# Shaping a minibinder against a phosphohistidine phosphatase

The target was a phosphohistidine phosphatase from Actinomycetes, or possibly one domain of it. Its site combined an arginine-rich patch with neighboring helices and loops that exposed nonpolar side chains. All structures and binding effects described here were predicted by computation, not measured in a laboratory.

Target sequence: MKTLVLLRHAKAETENELGDHLRALSAKGRTQAARLGELIRAETEVDTVLVSSALRTKETYRLLSAEEAEWPSGTSMDALYEAGPRELMDILGELPEDKTSVMVVGHEPTMSSLAHLLHDAKDEIAQQIRLGVPTATACVIDVPVAWSELERNSCHVRAVIRPED

Starting binder, 80 residues: MEFRIKRSDIPDDVLKNGDDGSYSIKPDYPDYVFEFKKYDDDYPDKPRLAIYVFEKDESGEESLYDFGEFDIEDPEEFVV

Structure prediction before any mutation:
Amino acid sequence: MKTLVLLRHAKAETENELGDHLRALSAKGRTQAARLGELIRAETEVDTVLVSSALRTKETYRLLSAEEAEWPSGTSMDALYEAGPRELMDILGELPEDKTSVMVVGHEPTMSSLAHLLHDAKDEIAQQIRLGVPTATACVIDVPVAWSELERNSCHVRAVIRPED
Amino acid sequence: MEFRIKRSDIPDDVLKNGDDGSYSIKPDYPDYVFEFKKYDDDYPDKPRLAIYVFEKDESGEESLYDFGEFDIEDPEEFVV
Repeated sequence: MKTLVLLRHAKAETENELGDHLRALSAKGRTQAARLGELIRAETEVDTVLVSSALRTKETYRLLSAEEAEWPSGTSMDALYEAGPRELMDILGELPEDKTSVMVVGHEPTMSSLAHLLHDAKDEIAQQIRLGVPTATACVIDVPVAWSELERNSCHVRAVIRPED
Repeated sequence: MEFRIKRSDIPDDVLKNGDDGSYSIKPDYPDYVFEFKKYDDDYPDKPRLAIYVFEKDESGEESLYDFGEFDIEDPEEFVV
């Protein structure tokens, strides 16, 4: 059984004069991000982290991983900045099969829509993620297939984690 | 399967006000329900249009079948 965590970055400032890619986390976003590490580790270990190259996604990972020394170095990827759910599924499909617990820190609407595409049930969790998730929300997904075999309805979202409980 | 959605098929409320909404069933796709959402939070300088394609089963229950994301100022047709 593999685990996939799809995390929408924490709340960001609405503007940056140097462009969207450099929008930083807001004060609220920093508080959200600092709490995520403990909440995620309560559900799963994480051995691999892929991070969108945007500042807000990199800051989210830096803050959530600052609490404990056991977090891996995140891999910054430009491809995640505007990837749709199909592109993200292809990226995940290229992962080595010995990586068994992967987290992606990215953007809406891709985090929630990929989680929903992979989800195998028509349940309350499907309704929670139907048209998006709030900032700093993590979908924890059980992956019973090889990364190369990811497809619609092949996985199960077991938890939706939010820092404000 | 590809779904071709004309800009004229998208509810004005979504395009103008950013409201979420269920789109009515298109004659060409009777087994599918389309939902449209404007995302301007994650990309405020470049609002995005999300098109959700839900498949209905025999009991009318829906599951996400496909998804497309587009620049909201894209041309008159979207292909999901």

The binder met the site with three strands and a loop. Each round made replacements in the baseline, the best design up to that point.

## The central contacts

Round 1 tried Tyr39Phe in the binder's third strand, where the tyrosine lay against target Glu108 and Pro109. The substitution enhanced predicted affinity and was carried forward. Phenylalanine kept both contacts, and binder Lys37 gained one with target Leu131. The hydroxyl had made no hydrogen bond to the target, so removing it may have avoided burying an unpaired polar group.

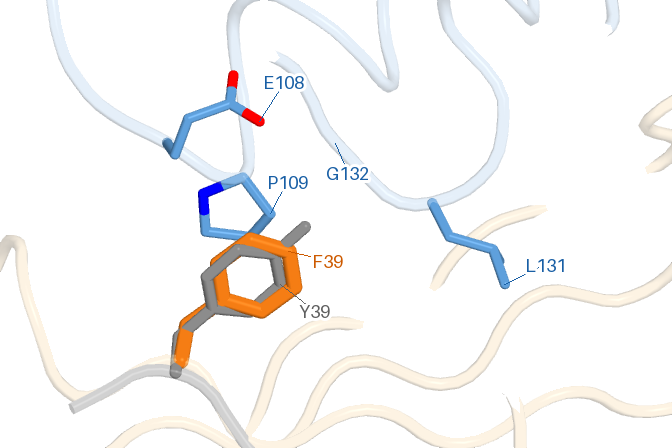
Tyr39Phe near target Glu108, Pro109, Leu131 and Gly132, with the old side chain gray, the new one orange and target residues blue. Each close-up shows one of several predicted models, with close polar atoms joined by dashes; only those that persist from model to model count as bonds in the text.

Round 2 tried Leu64Phe in the fifth strand. The leucine rested on target His116 and Leu117, and its backbone hydrogen-bonded to target Arg152. The prediction was a large regression, and leucine stayed. The complex could no longer be modelled with confidence, perhaps because a rigid ring was too bulky against that helix.

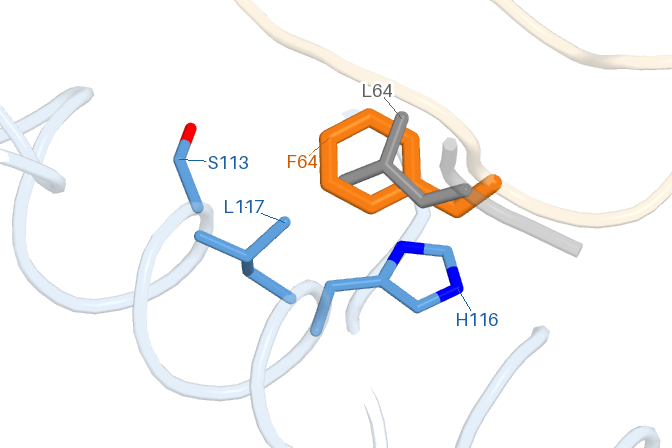
Leu64Phe beside target Ser113, His116 and Leu117.

Round 3 combined Tyr43Phe in the loop with Phe67Val in the fifth strand. Tyr43 touched target Tyr81 and His107 and hydrogen-bonded to the Tyr81 backbone, while Phe67 covered target Pro85, Pro109 and Ser113. The pair made the binder superior in predicted binding, and both joined the baseline. Phe43 kept the ring contacts without the hydrogen bond, and Val67 traded Pro109 for target Leu117. Binder Phe39, Asp42 and Arg48 also gained contacts, suggesting a closer fit, though neither replacement could be credited alone.

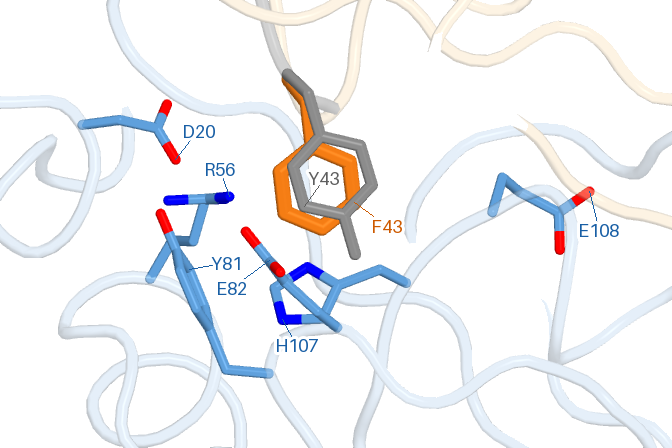
Tyr43Phe among target Arg56, Tyr81, His107 and Glu108.

## Across the strands

Round 4 tried Phe54Tyr in the fourth strand, where the ring met target His116, Arg130 and Leu131. The binder was expected to bind just as before, and the baseline stood. Tyrosine only grazed Arg130, and contacts elsewhere came and went, so the original ring contacts apparently contributed little.

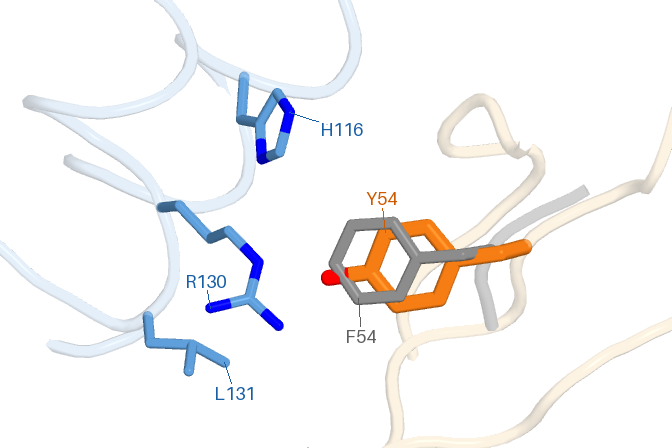
Phe54Tyr near target His116, Arg130 and Leu131.

Round 5 tried Glu69Gln in the fifth strand. The glutamate touched target Pro85, Pro109 and Thr110, hydrogen-bonding to the threonine's side chain and backbone. The substitution was neutral for predicted affinity and was not kept. Glutamine touched target Gly84 and Pro109 and retained the side-chain bond to Thr110, suggesting that the charge was dispensable.

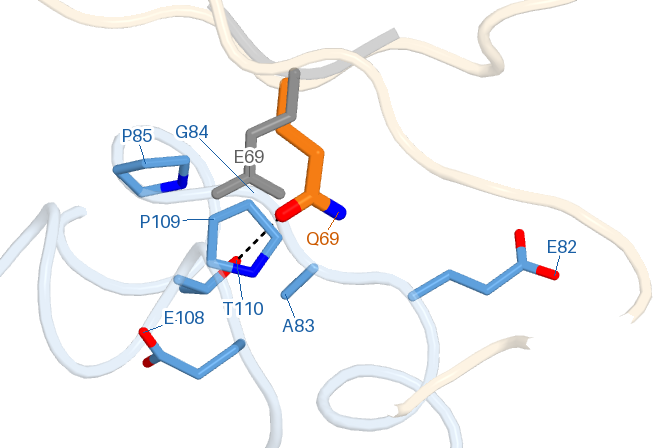
Glu69Gln beside target Gly84, Pro85, Pro109 and Thr110.

Round 6 paired Glu69Gln, again replacing that partner of target Thr110, with Lys26Arg, at a loop position without stable target contact. The prediction showed no change from the baseline, and neither was kept. Gln69 behaved as before, and Arg26 found no partner, which probably explained its lack of effect.

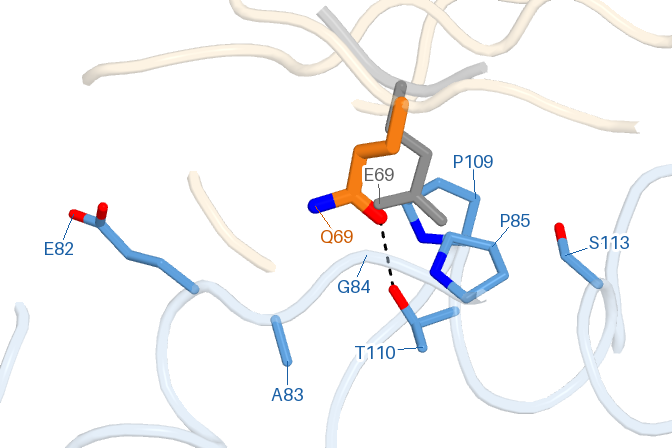
Glu69Gln from the paired replacement, near target Gly84, Pro109 and Thr110.

Round 7 tried Lys37Tyr in the third strand. The lysine touched target Leu131 and hydrogen-bonded to its backbone. The replacement made the binder inferior in predicted binding and was dropped. Tyrosine still touched Leu131 but lost the bond, and binder Asp41 and Asp57 lost their salt bridges. A flexible amine probably reached that backbone carbonyl more easily than a rigid phenol could.

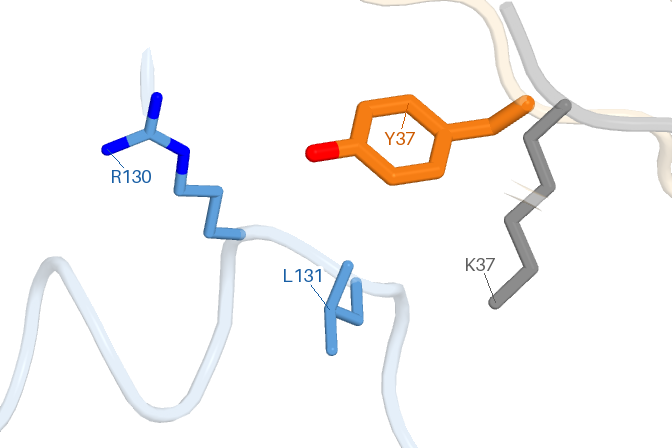
Lys37Tyr beside target Arg130 and Leu131.

Round 8 tried Glu62Ser, at a fifth-strand glutamate salt-bridged to target Arg130. Predicted binding stayed about the same, and so did the baseline. Serine lost the bridge and merely brushed target Lys122. Binder Glu35 also paired with Arg130, which may have made a second acid redundant.

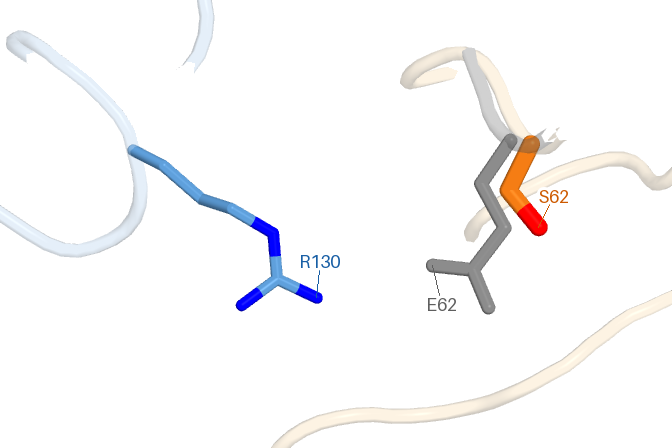
Glu62Ser near target Arg130.

Round 9 combined Asp9Glu, in a loop with no lasting target contact, and Tyr65Leu, where the fifth-strand ring lay against target Arg152. The substitutions reduced predicted affinity and were discarded. Glu9 made no contact, Leu65 still touched Arg152, and binder Glu61 left target Lys122. An aromatic face may have suited the arginine's flat guanidinium better, but the two effects were not separated.

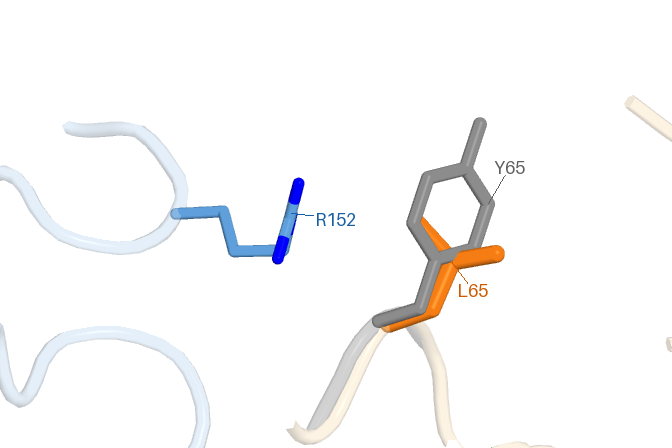
Tyr65Leu beside target Arg152.

Round 10 tried Glu61Asn, at a fifth-strand residue touching target Lys122. The computed result matched the baseline, which was retained. Asparagine kept the contact, and since the glutamate had formed no salt bridge there, its charge probably mattered little.

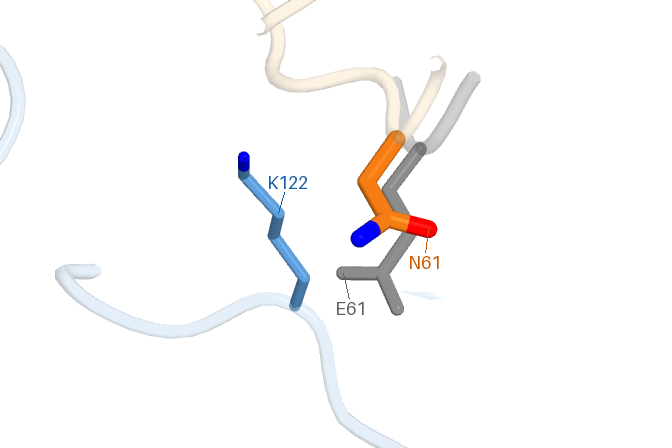
Glu61Asn beside target Lys122.

## The loops and flanking strands

Round 11 combined Ser24Thr, at a second-strand position without persistent target contact, and Asp41Leu. In the loop, Asp41 formed a salt bridge with target Arg8 and a hydrogen bond from its backbone to target Arg23. The binder was expected to bind less avidly, and both were dropped. Thr24 made no contact, while Leu41 kept only the backbone bond, and binder Asp45, Arg48 and Glu61 lost contacts. Putting a nonpolar group beside Arg8 was the likelier cause, though it was not tested alone.

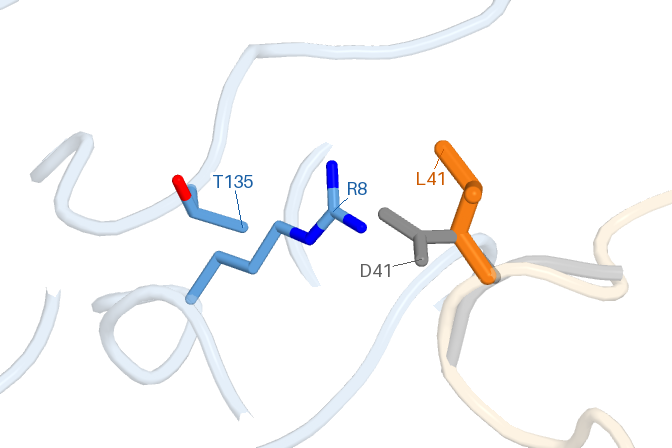
Asp41Leu near target Arg8 and Thr135.

Round 12 combined Asp45Ala and Glu69Ala. The loop aspartate hydrogen-bonded to target Asn16, and the glutamate to target Thr110. Together they were neutral for predicted affinity and were not adopted. Ala45 lost contact, Ala69 touched only target Pro109, and binder Lys46 lost its bridge to target Glu82. These polar interactions may have barely repaid the cost of displacing water.

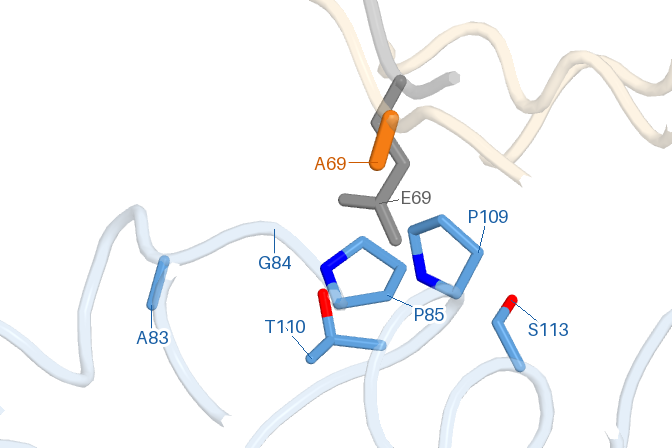
Glu69Ala near target Pro85, Pro109 and Thr110.

Round 13 tried Glu55Gln in the fourth strand, where the glutamate just reached target Arg152. The prediction showed no change, and the baseline stood. Glutamine made no stable contact, but there had apparently been little to lose.

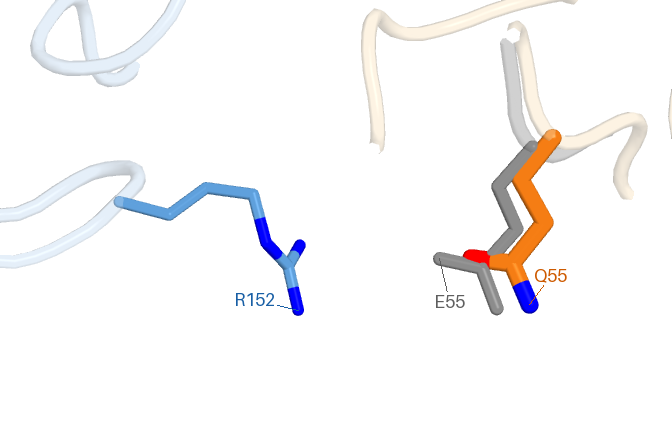
Glu55Gln near target Arg152.

Round 14 tried Phe43Ser, at the loop ring resting against target Tyr81 and His107. Predicted binding was inferior, and phenylalanine stayed. Serine lost both contacts and instead hydrogen-bonded to the backbone of target Thr14, while binder Asp42 lost its hold on target His9 and Arg56. The ring probably seated the loop and so positioned its acidic neighbor.

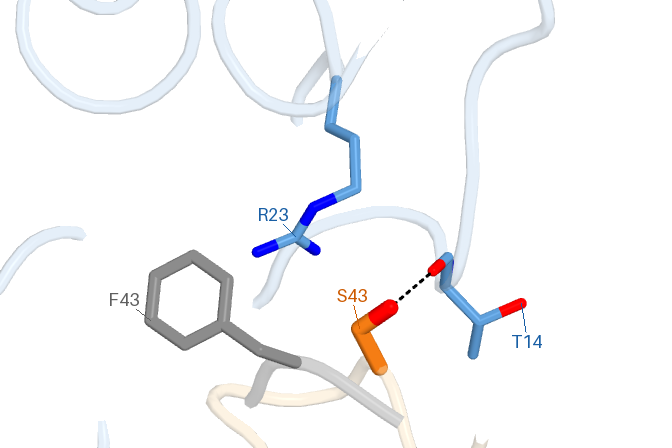
Phe43Ser near target Thr14 and Arg23, with the old binder superimposed on the new pose.

Round 15 tried Ser22Thr, at a loop position with no consistent target contact. The binder was expected to bind as before, and the replacement was not kept. Threonine also found no partner. Binder Asp45 lost its bond to target Asn16, again without evident cost.

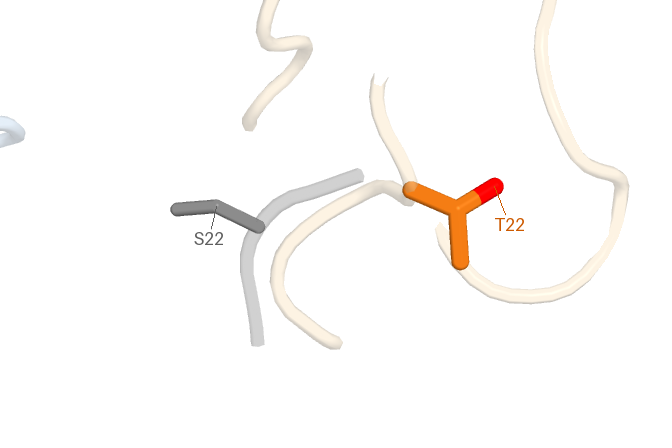
Ser22Thr, with the old binder superimposed on the new pose and no target residue close enough to draw.

Round 16 tried Glu62Leu, returning to the salt bridge with target Arg130. The substitution was neutral for predicted affinity, leaving the baseline in place. Leucine only skimmed target Lys122, and binder Phe54 lost contact with Arg130. As with serine, the bridge appeared expendable.

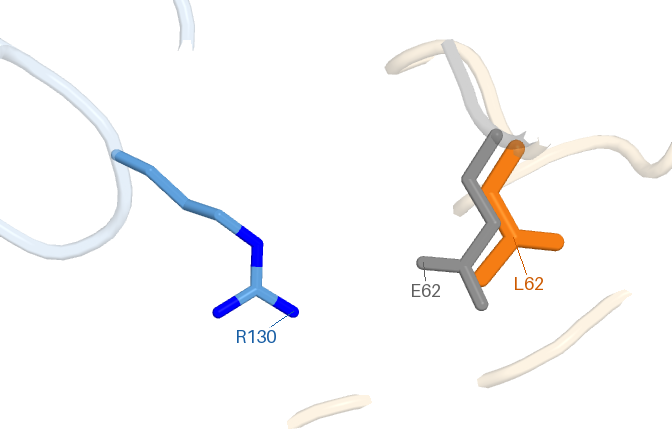
Glu62Leu near target Arg130.

Round 17 combined Phe54Asn and Asp57Thr in the fourth strand. The ring touched target His116, Arg130 and Leu131, and the aspartate paired with target Lys122. The computed result was level with the baseline, and neither was kept. Both new residues lost stable contact, while binder Phe39 gained target Leu131. That gain may have compensated, but the contacts did not fully explain the tolerance.

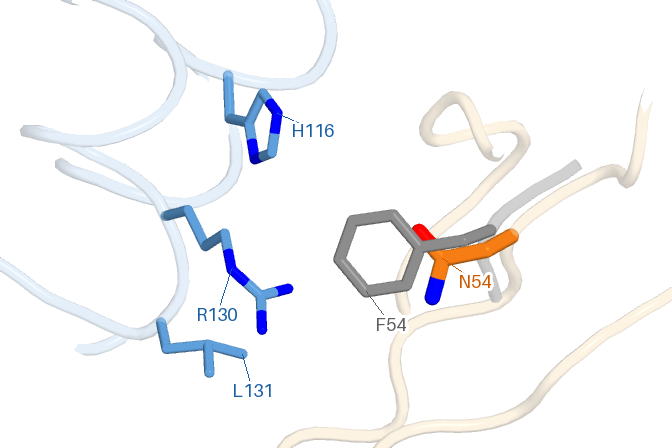
Phe54Asn near target His116, Arg130 and Leu131.

## The whole interface

The best design came from round 3 and carried Tyr39Phe, Tyr43Phe and Phe67Val. It was predicted to bind far better than the starting binder, with a confidently modelled interface.

Its sequence: MEFRIKRSDIPDDVLKNGDDGSYSIKPDYPDYVFEFKKFDDDFPDKPRLAIYVFEKDESGEESLYDVGEFDIEDPEEFVV

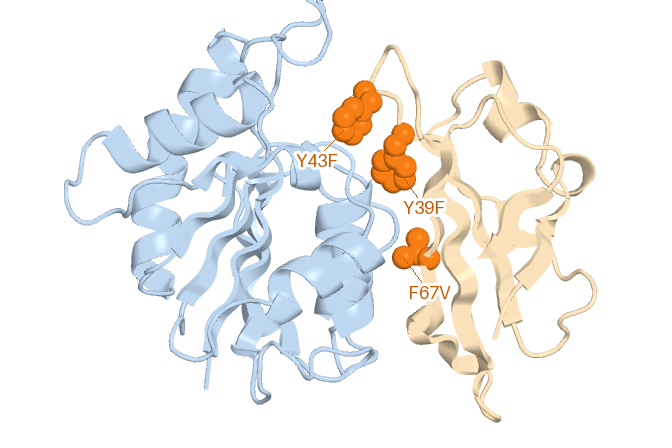
The final complex, with the target pale blue, the binder pale orange and side chains differing from the start as orange spheres.

## What the target wanted

The predictions favored an aromatic, acidic loop backed by well-fitted nonpolar strand contacts. Binder position 43 needed a ring against target Tyr81 and His107, and position 39 did better with phenylalanine than tyrosine beside target Pro109. Leucine at 64 and valine at 67 suited the helix bearing target Leu117, although valine was tested only alongside Phe43. Lysine at 37 supplied a bond to the target's Leu131 backbone.

Paired replacements gave weaker support for an acid at binder position 41, facing target Arg8, and a ring at 65, facing target Arg152. Binder Asp42 was well connected in the basic patch but was never varied. Positions 45, 54, 55, 57, 61, 62 and 69 tolerated the replacements tried, so many visible contacts seemed optional.

The predictions argued most strongly against a bulky ring at binder position 64, and also against tyrosine at 37 and a small polar side chain at 43.